Interviewer: The target is a bacterial PhnB-like domain-containing protein. Its site combines strands, a short helical stretch and loops, and the binder is a nanobody.

Target sequence: MARVCTYLNFARETEAAFEHYRTIFGGDFLGKVHRFRDVPTMPGQPAIEEADANLIMHIELELLGGHVLMGTDAPECMGFTITQGNNVHIHLEPDSRAEGDRLFAALSDGGTPEMPMQEVFWGAYFGSLTDRFGIKWMINVPGTATM

Starting binder: EVQLVESGGGLVQPGGSLRLSCAASGRTLLSGLTAWYRQAPGKGRELVAGITILGRTAYADSVKGRFTISRDNAKNTLYLQMNSLRPEDTAVYYCAASRKPFPHLYALVEELLDYWGQGTLVTVSS

Modelled complex:
């Protein structure tokens, strides 16, 4: 079975972000939440510092439509550099305008609305935002007439 | 069904070289988290080398500078170039891969490697 998933990388905010998303989307984490403390230190690798031990190595959350959101903490001390861009949005198509408004309000809480939910020229009810973790979202309710 | 098949093992003199290959069938792509493990007689399995989806590599201290892990994503093939072989490198070498695209080298543990080959024997002896 082929599928597409979304993988999010944060420096240290993955647990906070995924708890926030679980509350908003109502799903459950899939399988085990892997923390760095949960795996043995392999020979030839530096030991995990105590400050990093509880960071998320891997987490999965099911979103609407059965889409899986995955995440990891990728701090600079482990050799990563995270740069937030402006050229990717996660696009959501909820079943109703009411659910669209709820998702928009919840995801934009503590973040930045880019375009408030509104009627748009392609006949939908649409909005976009950057959430408080720097993830960009679009919400589109297609095929709706004016309310 | 996923199958990993190693090849390139054999008998070699100390100081010699071998190149191991691992081919995958089915749905598994060797472009993600993958590793070479080995098991010497009477010993547990140990990590030799691994590579993440982002191309980061890790090596056991005993092989650093002598072994190189690489892959060819177009051919869905993982390689281990083994140079300056020593008698203590004698082992069955296993290819392993994860279902998940872990970017962390810390994920190269056995419990996160879902697919394993049957192994190929490398014997380093005069």
């Amino acid at each position: 079975m082929a599928r597409v998933c979304t993988y999010l990388n944060f420096a240290r905010e993955t647990e906070a972000a995924f708890e926030h998303y679980r509350t908003i989307f109502g799903g459950d984490f899939l399988g085990k939440v892997h923390r760095f403390r949960d795996v043995p230190t392999m020979p030839g690798q530096p030991a995990i510092e105590e400050a990093d031990a509880n960071l998320i190595m891997h987490i999965e959350l099911e979103l609407l439509g059965g889409h899986v959101l995955m995440g990891t903490d990728a701090p600079e001390c482990m050799g990563f550099t995270i740069t937030q861009g402006n050229n990717v949005h996660i696009h959501l198509e909820p079943d109703s305008r009411a659910e669209g408004d709820r998702l928009f309000a919840a995801l934009s809480d503590g973040g930045t609305p880019e375009m408030p939910m509104q009627e748009v020229f392609w006949g939908a009810y649409f909005g976009s935002l950057t959430d408080r973790f720097g993830i960009k979202w679009m919400i589109n309710v297609p095929g709706t007439a004016t309310m | 069904e996923v199958q990993l098949v190693e090849s390139g093992g054999g008998l070699v003199q100390p100081g010699g070289s071998l190149r191991l290959s691992c081919a995958a069938s089915g749905r598994t792509l060797l472009s993600g988290l993958t590793a070479w493990y080995r098991q010497a007689p009477g010993k547990g399995r140990e990590l030799v080398a691994g590579i993440t989806i982002l191309g980061r590599t890790a090596y056991a201290d005993s092989v650093k500078g002598r072994f190189t892990i690489s892959r060819d994503n177009a051919k869905n093939t993982l390689y281990l170039q083994m140079n300056s072989l020593r008698p203590e490198d004698t082992a069955v070498y296993y290819c392993a891969a994860s279902r998940k695209p872990f970017p962390h080298l810390y994920a190269l543990v056995e419990e996160l490697l879902d697919y394993w080959g049957q192994g190929t024997l490398v014997t380093v002896s005069s």

Designer: Every structure and outcome here is computed, not measured. Numbering runs sequentially along each chain, with no antibody scheme. Each step edits the incumbent, the best binder so far.

Interviewer: Tell me whether R56I affects binding.

Designer: It seems to: predicted binding weakens. In CDR2, R56 hydrogen-bonds to the backbone of target M78 and G79 and rests against G79 and F80. An isoleucine side chain cannot make those bonds, a plausible cause, though the variant has no reliable pose.

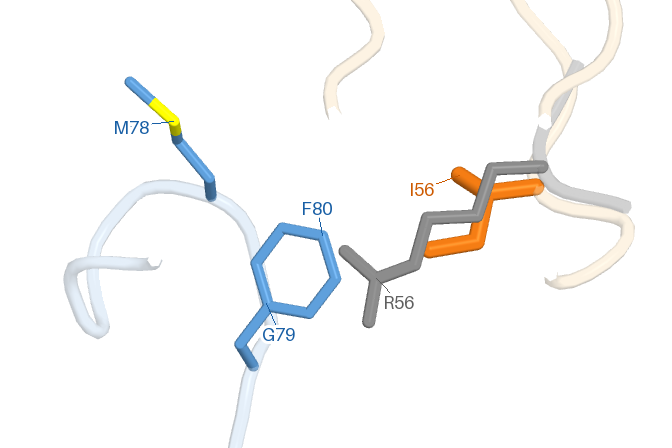
R56I beside target M78, G79 and F80, with the old side chain gray, the new one orange and target residues blue. Each close-up shows one of several predicted models, with close polar atoms joined by dashes; the text counts only contacts that most of the models share.

Interviewer: What's the binding outcome of Y106L+A107D?

Designer: A predicted reduction. In CDR3, Y106 lies against target F36, Q45, I48 and M78, and A107 against M57. The variant's placement is uncertain; losing the ring or putting a charge beside methionine could each hurt.

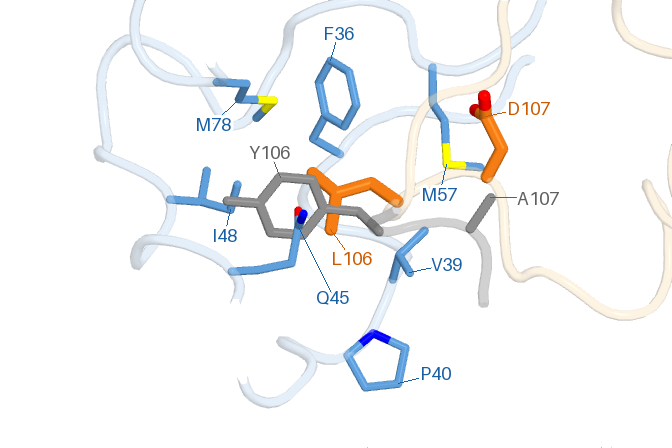
Y106L+A107D near target F36, Q45, I48 and M57.

Interviewer: Would ordering R27W+L112H give me a better binder?

Designer: No, a worse one is expected. R27 in CDR1 only grazes target M1, and L112 in CDR3 brushes H34, V39 and M57. Such light contacts don't explain the loss, and no dependable pose emerges.

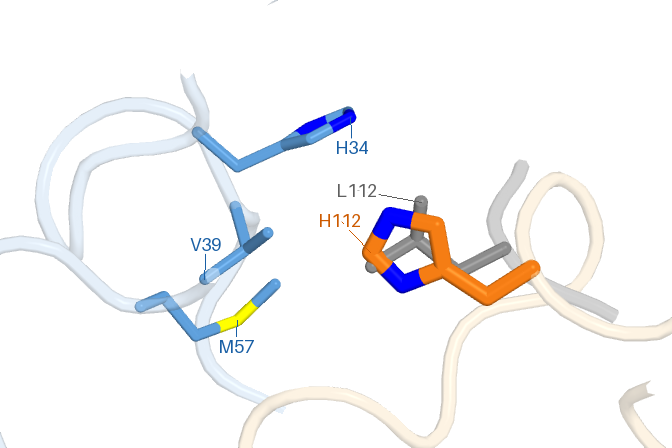
L112H near target H34, V39 and M57.

Interviewer: Does H104Y+L112S affect binding?

Designer: It seems to: modelled binding weakens sharply. H104 in CDR3 nestles against target F36, M57 and F80, hydrogen-bonding to T72 and the D73 backbone. That makes it a likelier source than the peripheral L112, but the edits come together and the new contacts are unresolved.

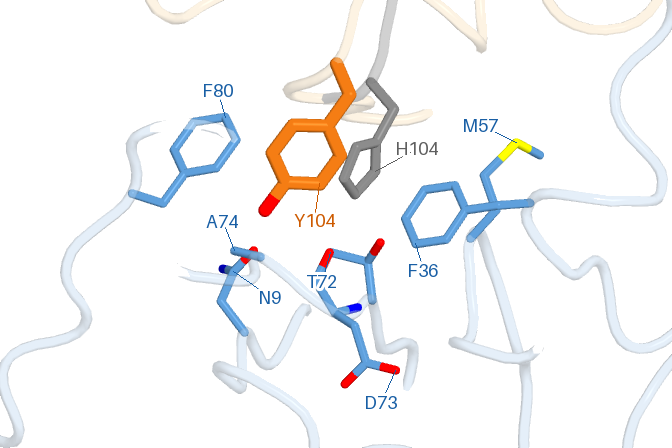
H104Y among target F36, M57, T72, D73 and F80.

Interviewer: What's the outcome of L54I+K100H?

Designer: A reduction in predicted binding. L54 in CDR2 skims target F80, while K100 in CDR3 meets target H58 and forms a salt bridge with E60. Histidine, shorter and mostly neutral, would probably lose that bridge, but without a trustworthy pose neither edit can be blamed.

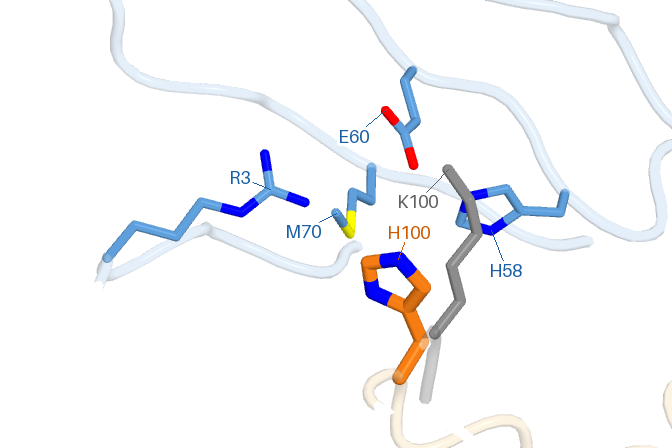
K100H near target H58, E60 and M70.

Interviewer: Would R56V+L108T give me a better binder?

Designer: No, it is predicted to be worse, with no settled placement. L108 in CDR3 hardly reaches target M42. Valine at 56, like isoleucine, cannot replace arginine's bonds to the target backbone, which again suggests they matter.

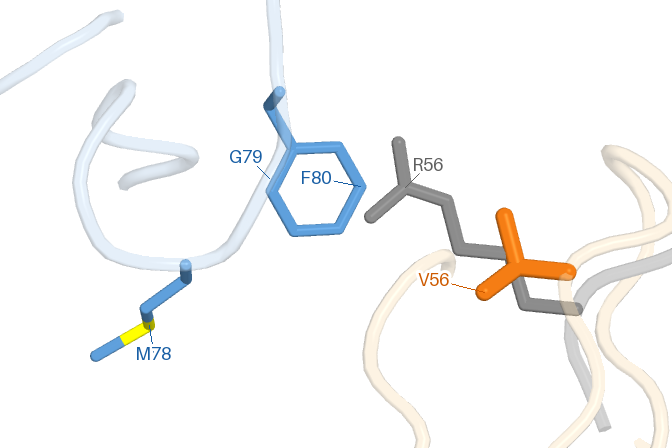
R56V beside target M78, G79 and F80.

Interviewer: Tell me whether A58N affects binding.

Designer: It seems to: predicted binding improves. A58 in CDR2 only brushes target Q45, whereas asparagine hydrogen-bonds to the backbone of target P43. Its amide probably helps hold that loop, although binder K100 loses its contact with target H58. A58N joins the incumbent.

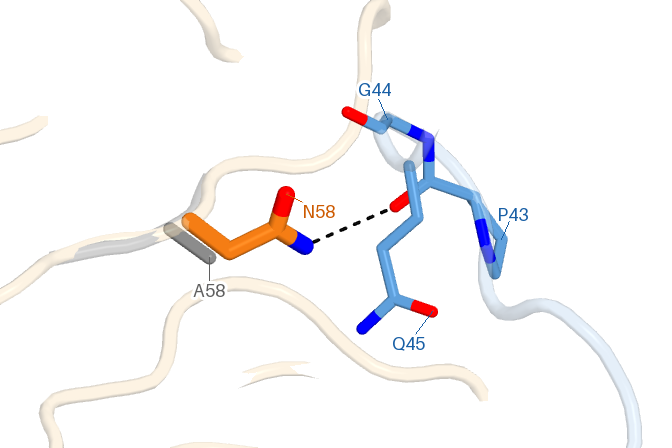
A58N beside target P43, G44 and Q45.

Interviewer: What's the binding outcome of Y59T+P103Q?

Designer: A predicted improvement, and both edits carry forward. Position 59 in CDR2 grazes target P43 and G44 either way. In the incumbent's CDR3, P103 leans on target T72; glutamine instead lies against Y7 and hydrogen-bonds to N9. Binder P101 also gains contact with target H58, and binder F102 with target M57. The contacts point toward position 103, but neither edit is isolated.

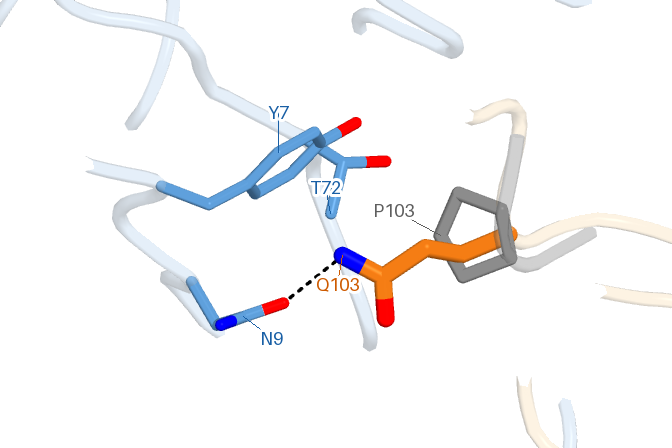
P103Q near target Y7, N9 and T72.

Interviewer: Would ordering N58Y+F102M get me a better binder?

Designer: No, a worse one, by prediction. Y58 keeps the bond to the target's P43 backbone and adds contact with Q45. At CDR3 position 102, methionine retains target H34 and H58 but loses M57, and binder R56 slips off target G79. The phenylalanine ring may fill that patch better, though the bulkier Y58 could also be responsible.

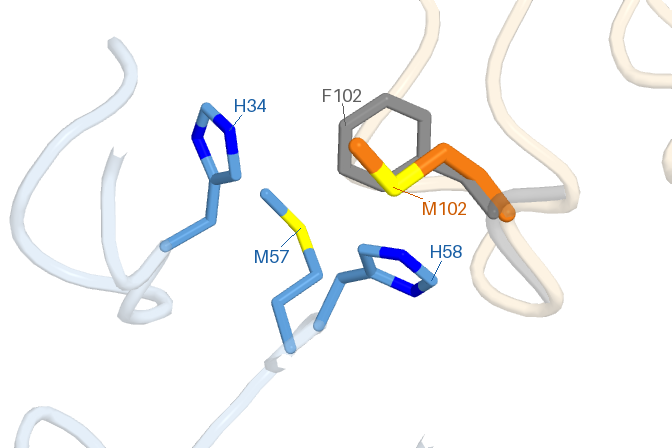
F102M beside target H34, M57 and H58.

Interviewer: Does Y106I change how it binds?

Designer: Apparently: computed binding weakens. Y106 now touches target F36, Q45 and I48 and hydrogen-bonds to the P46 backbone. Isoleucine finds hydrophobic partners in F36, V39, I48 and M57 but lacks that bond. The bonds from binder N58 to target P43 and binder L105 to target Q45 also vanish, so tyrosine may steady that whole loop.

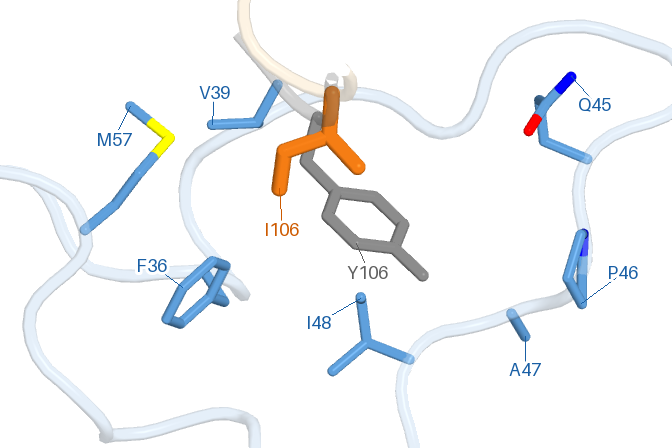
Y106I among target F36, V39, Q45, P46, I48 and M57.

Interviewer: What's the outcome of I53V?

Designer: No meaningful shift in predicted binding, so the incumbent stays. This CDR2 position has no lasting target contact with either side chain, which may be why trimming it is tolerated, even though binder R56 stops resting on target G79.

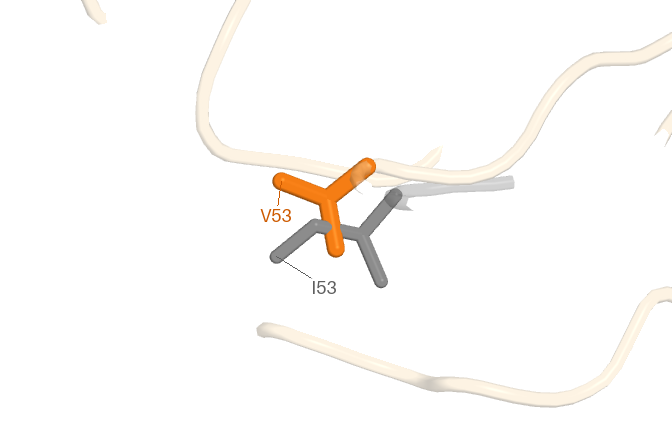
I53V, with no target residue close enough to draw.

Interviewer: Would P101G give me a better binder?

Designer: No, a far worse one is predicted. P101 in CDR3 fits against target Y7, H58 and M70. The variant cannot be placed reliably, but glycine removes the ring and frees the backbone, so both packing and loop shape probably suffer.

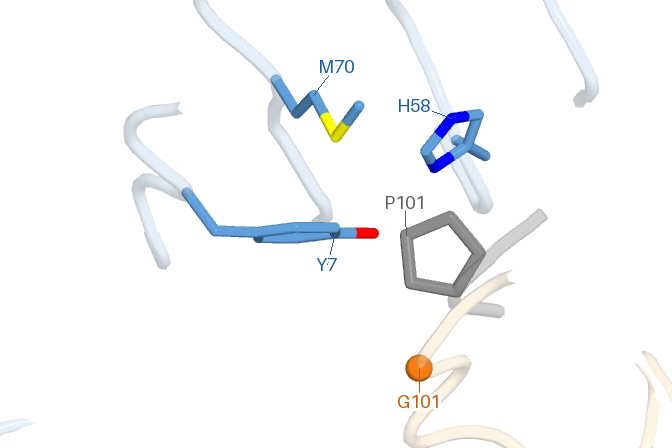
P101G beside target Y7, H58 and M70.

Interviewer: Tell me whether A107K affects binding.

Designer: It seems to: predicted binding falls steeply. A107 sets its methyl group against target M57. A long, charged lysine probably doesn't fit there, though there is no firm pose to confirm it.

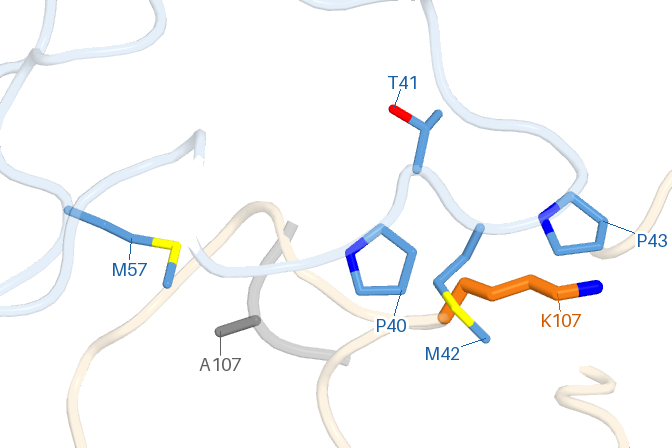
A107K laid onto the earlier design's pose, near target P40, T41, M42, P43 and M57.

Interviewer: What's the binding outcome of K100N+H104I?

Designer: A large predicted reduction, with the pose unresolved. Asparagine lacks the charge for the salt bridge to target E60, and isoleucine cannot reproduce histidine's hydrogen bonds to target T72 and D73. Either loss could contribute.

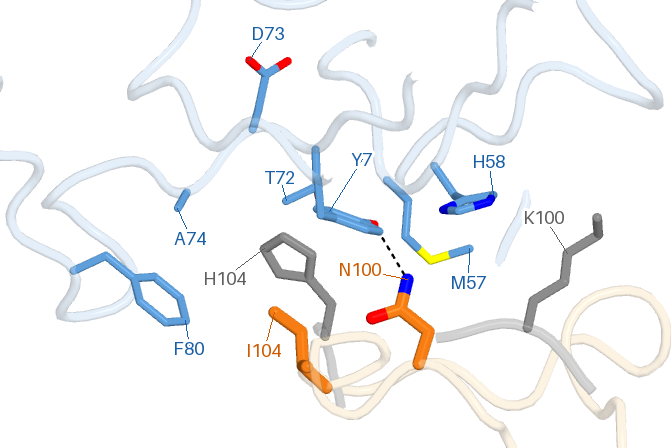
K100N+H104I near target M57, H58, T72, D73 and F80.

Interviewer: Would ordering H104V+Y106I improve on what I have?

Designer: No, expect a far worse binder, with no convincing modelled placement. Y106I alone costs less on this same incumbent, so H104V appears to add damage. Valine is probably too small and nonpolar for histidine's place beside target T72 and D73.

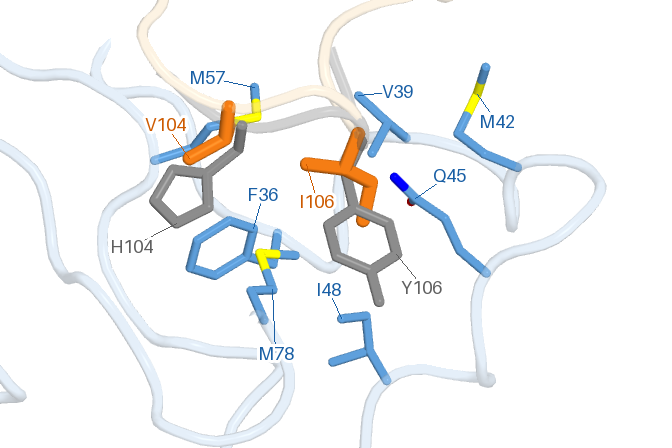
H104V+Y106I near target F36, Q45, I48 and M57.

Interviewer: Does H104Y+Y106R affect binding?

Designer: It seems to: predicted binding weakens greatly. Y104 keeps histidine's packing partners and hydrogen bonds. R106 holds target I48 and the P46 backbone, adding V39 and a bond to T41, but leaves F36 and Q45. Binder R56 loses its hold on target G79, and binder N58 its bond to target P43. Those losses may explain it, but H104Y also appears in an earlier large drop, so it remains suspect.

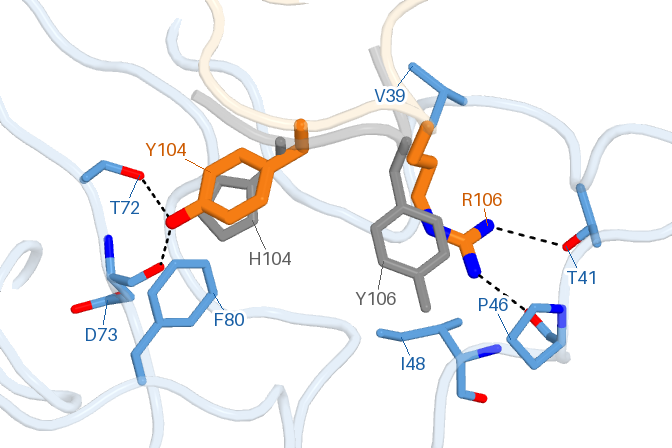
H104Y+Y106R near target V39, T41, P46, I48, T72 and D73.

Interviewer: What's the outcome of L30S+Q103I?

Designer: An improvement in predicted binding, and both edits enter the incumbent. Position 30 in CDR1 makes no stable target contact before or after. I103 gives up the bond to target N9, keeps Y7 and gains T72 and F80, while binder K100 loses its salt bridge to target E60. Hydrophobic packing plausibly outweighs those polar losses, though L30S may contribute.

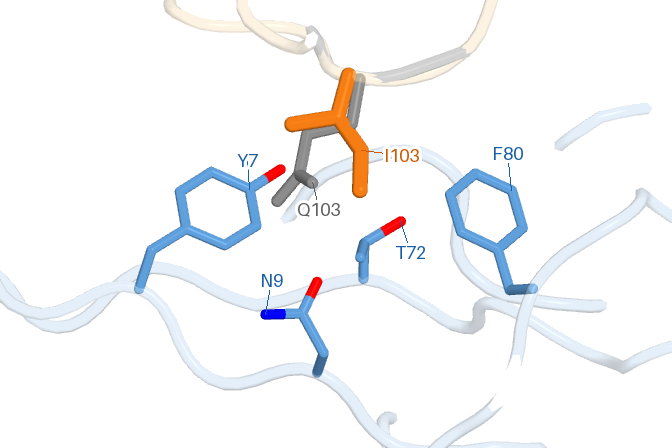
Q103I among target Y7, N9, T72 and F80.

Interviewer: Would P101A give me a better binder?

Designer: No, a worse one is predicted. Alanine's backbone hydrogen-bonds to target Y7, but proline's packing against Y7, H58 and M70 is gone. As with glycine, the missing ring is the likely cause.

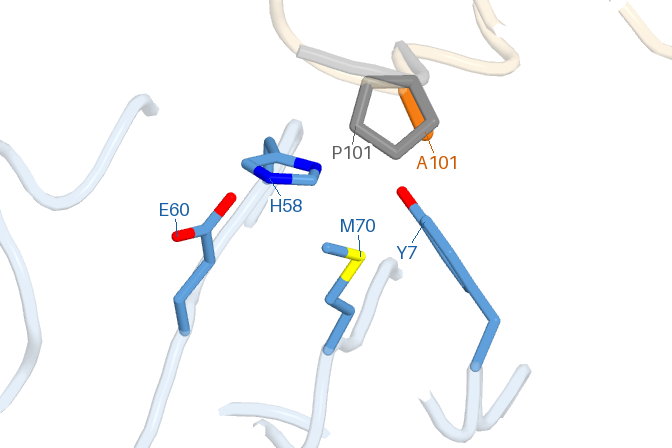
P101A near target Y7, H58, E60 and M70.

Interviewer: Which design comes out best overall?

Designer: The one carrying L30S+A58N+Y59T+P103I. It is predicted to bind far better than the start, with moderate confidence in its interface.

Final binder: EVQLVESGGGLVQPGGSLRLSCAASGRTLSSGLTAWYRQAPGKGRELVAGITILGRTNTADSVKGRFTISRDNAKNTLYLQMNSLRPEDTAVYYCAASRKPFIHLYALVEELLDYWGQGTLVTVSS

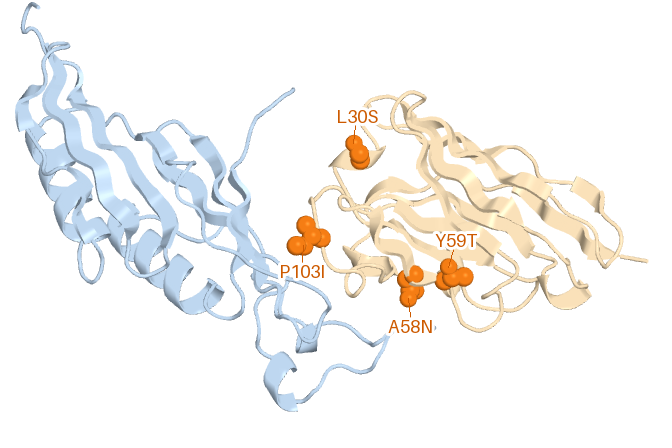
The whole final complex, with the target pale blue, the binder pale orange and side chains that differ from the start as orange spheres.

Interviewer: So what does this target want from a binder?

Designer: The predictions favor a closely packed CDR3. That means proline at 101 against target Y7, H58 and M70, probably phenylalanine at 102 by H34 and H58, and isoleucine at 103 by Y7, T72 and F80. Histidine at 104 and tyrosine at 106 supply rings that both pack and hydrogen-bond, while 107 is best kept small and uncharged. In CDR2, arginine at 56 and asparagine at 58 bond to the backbone of target loops. Binder L47, L105 and V109 also make contact but are never varied.

The predictions argue against shrinking P101, putting branched hydrophobic side chains at 56, 104 or 106, or adding charge at 107. They also disfavor tyrosine at 104 and arginine at 106, though only in paired edits. The salt bridge to target E60 appears dispensable, since the best design lacks it, but both variants that replace K100 fare worse, so keeping lysine is the cautious choice.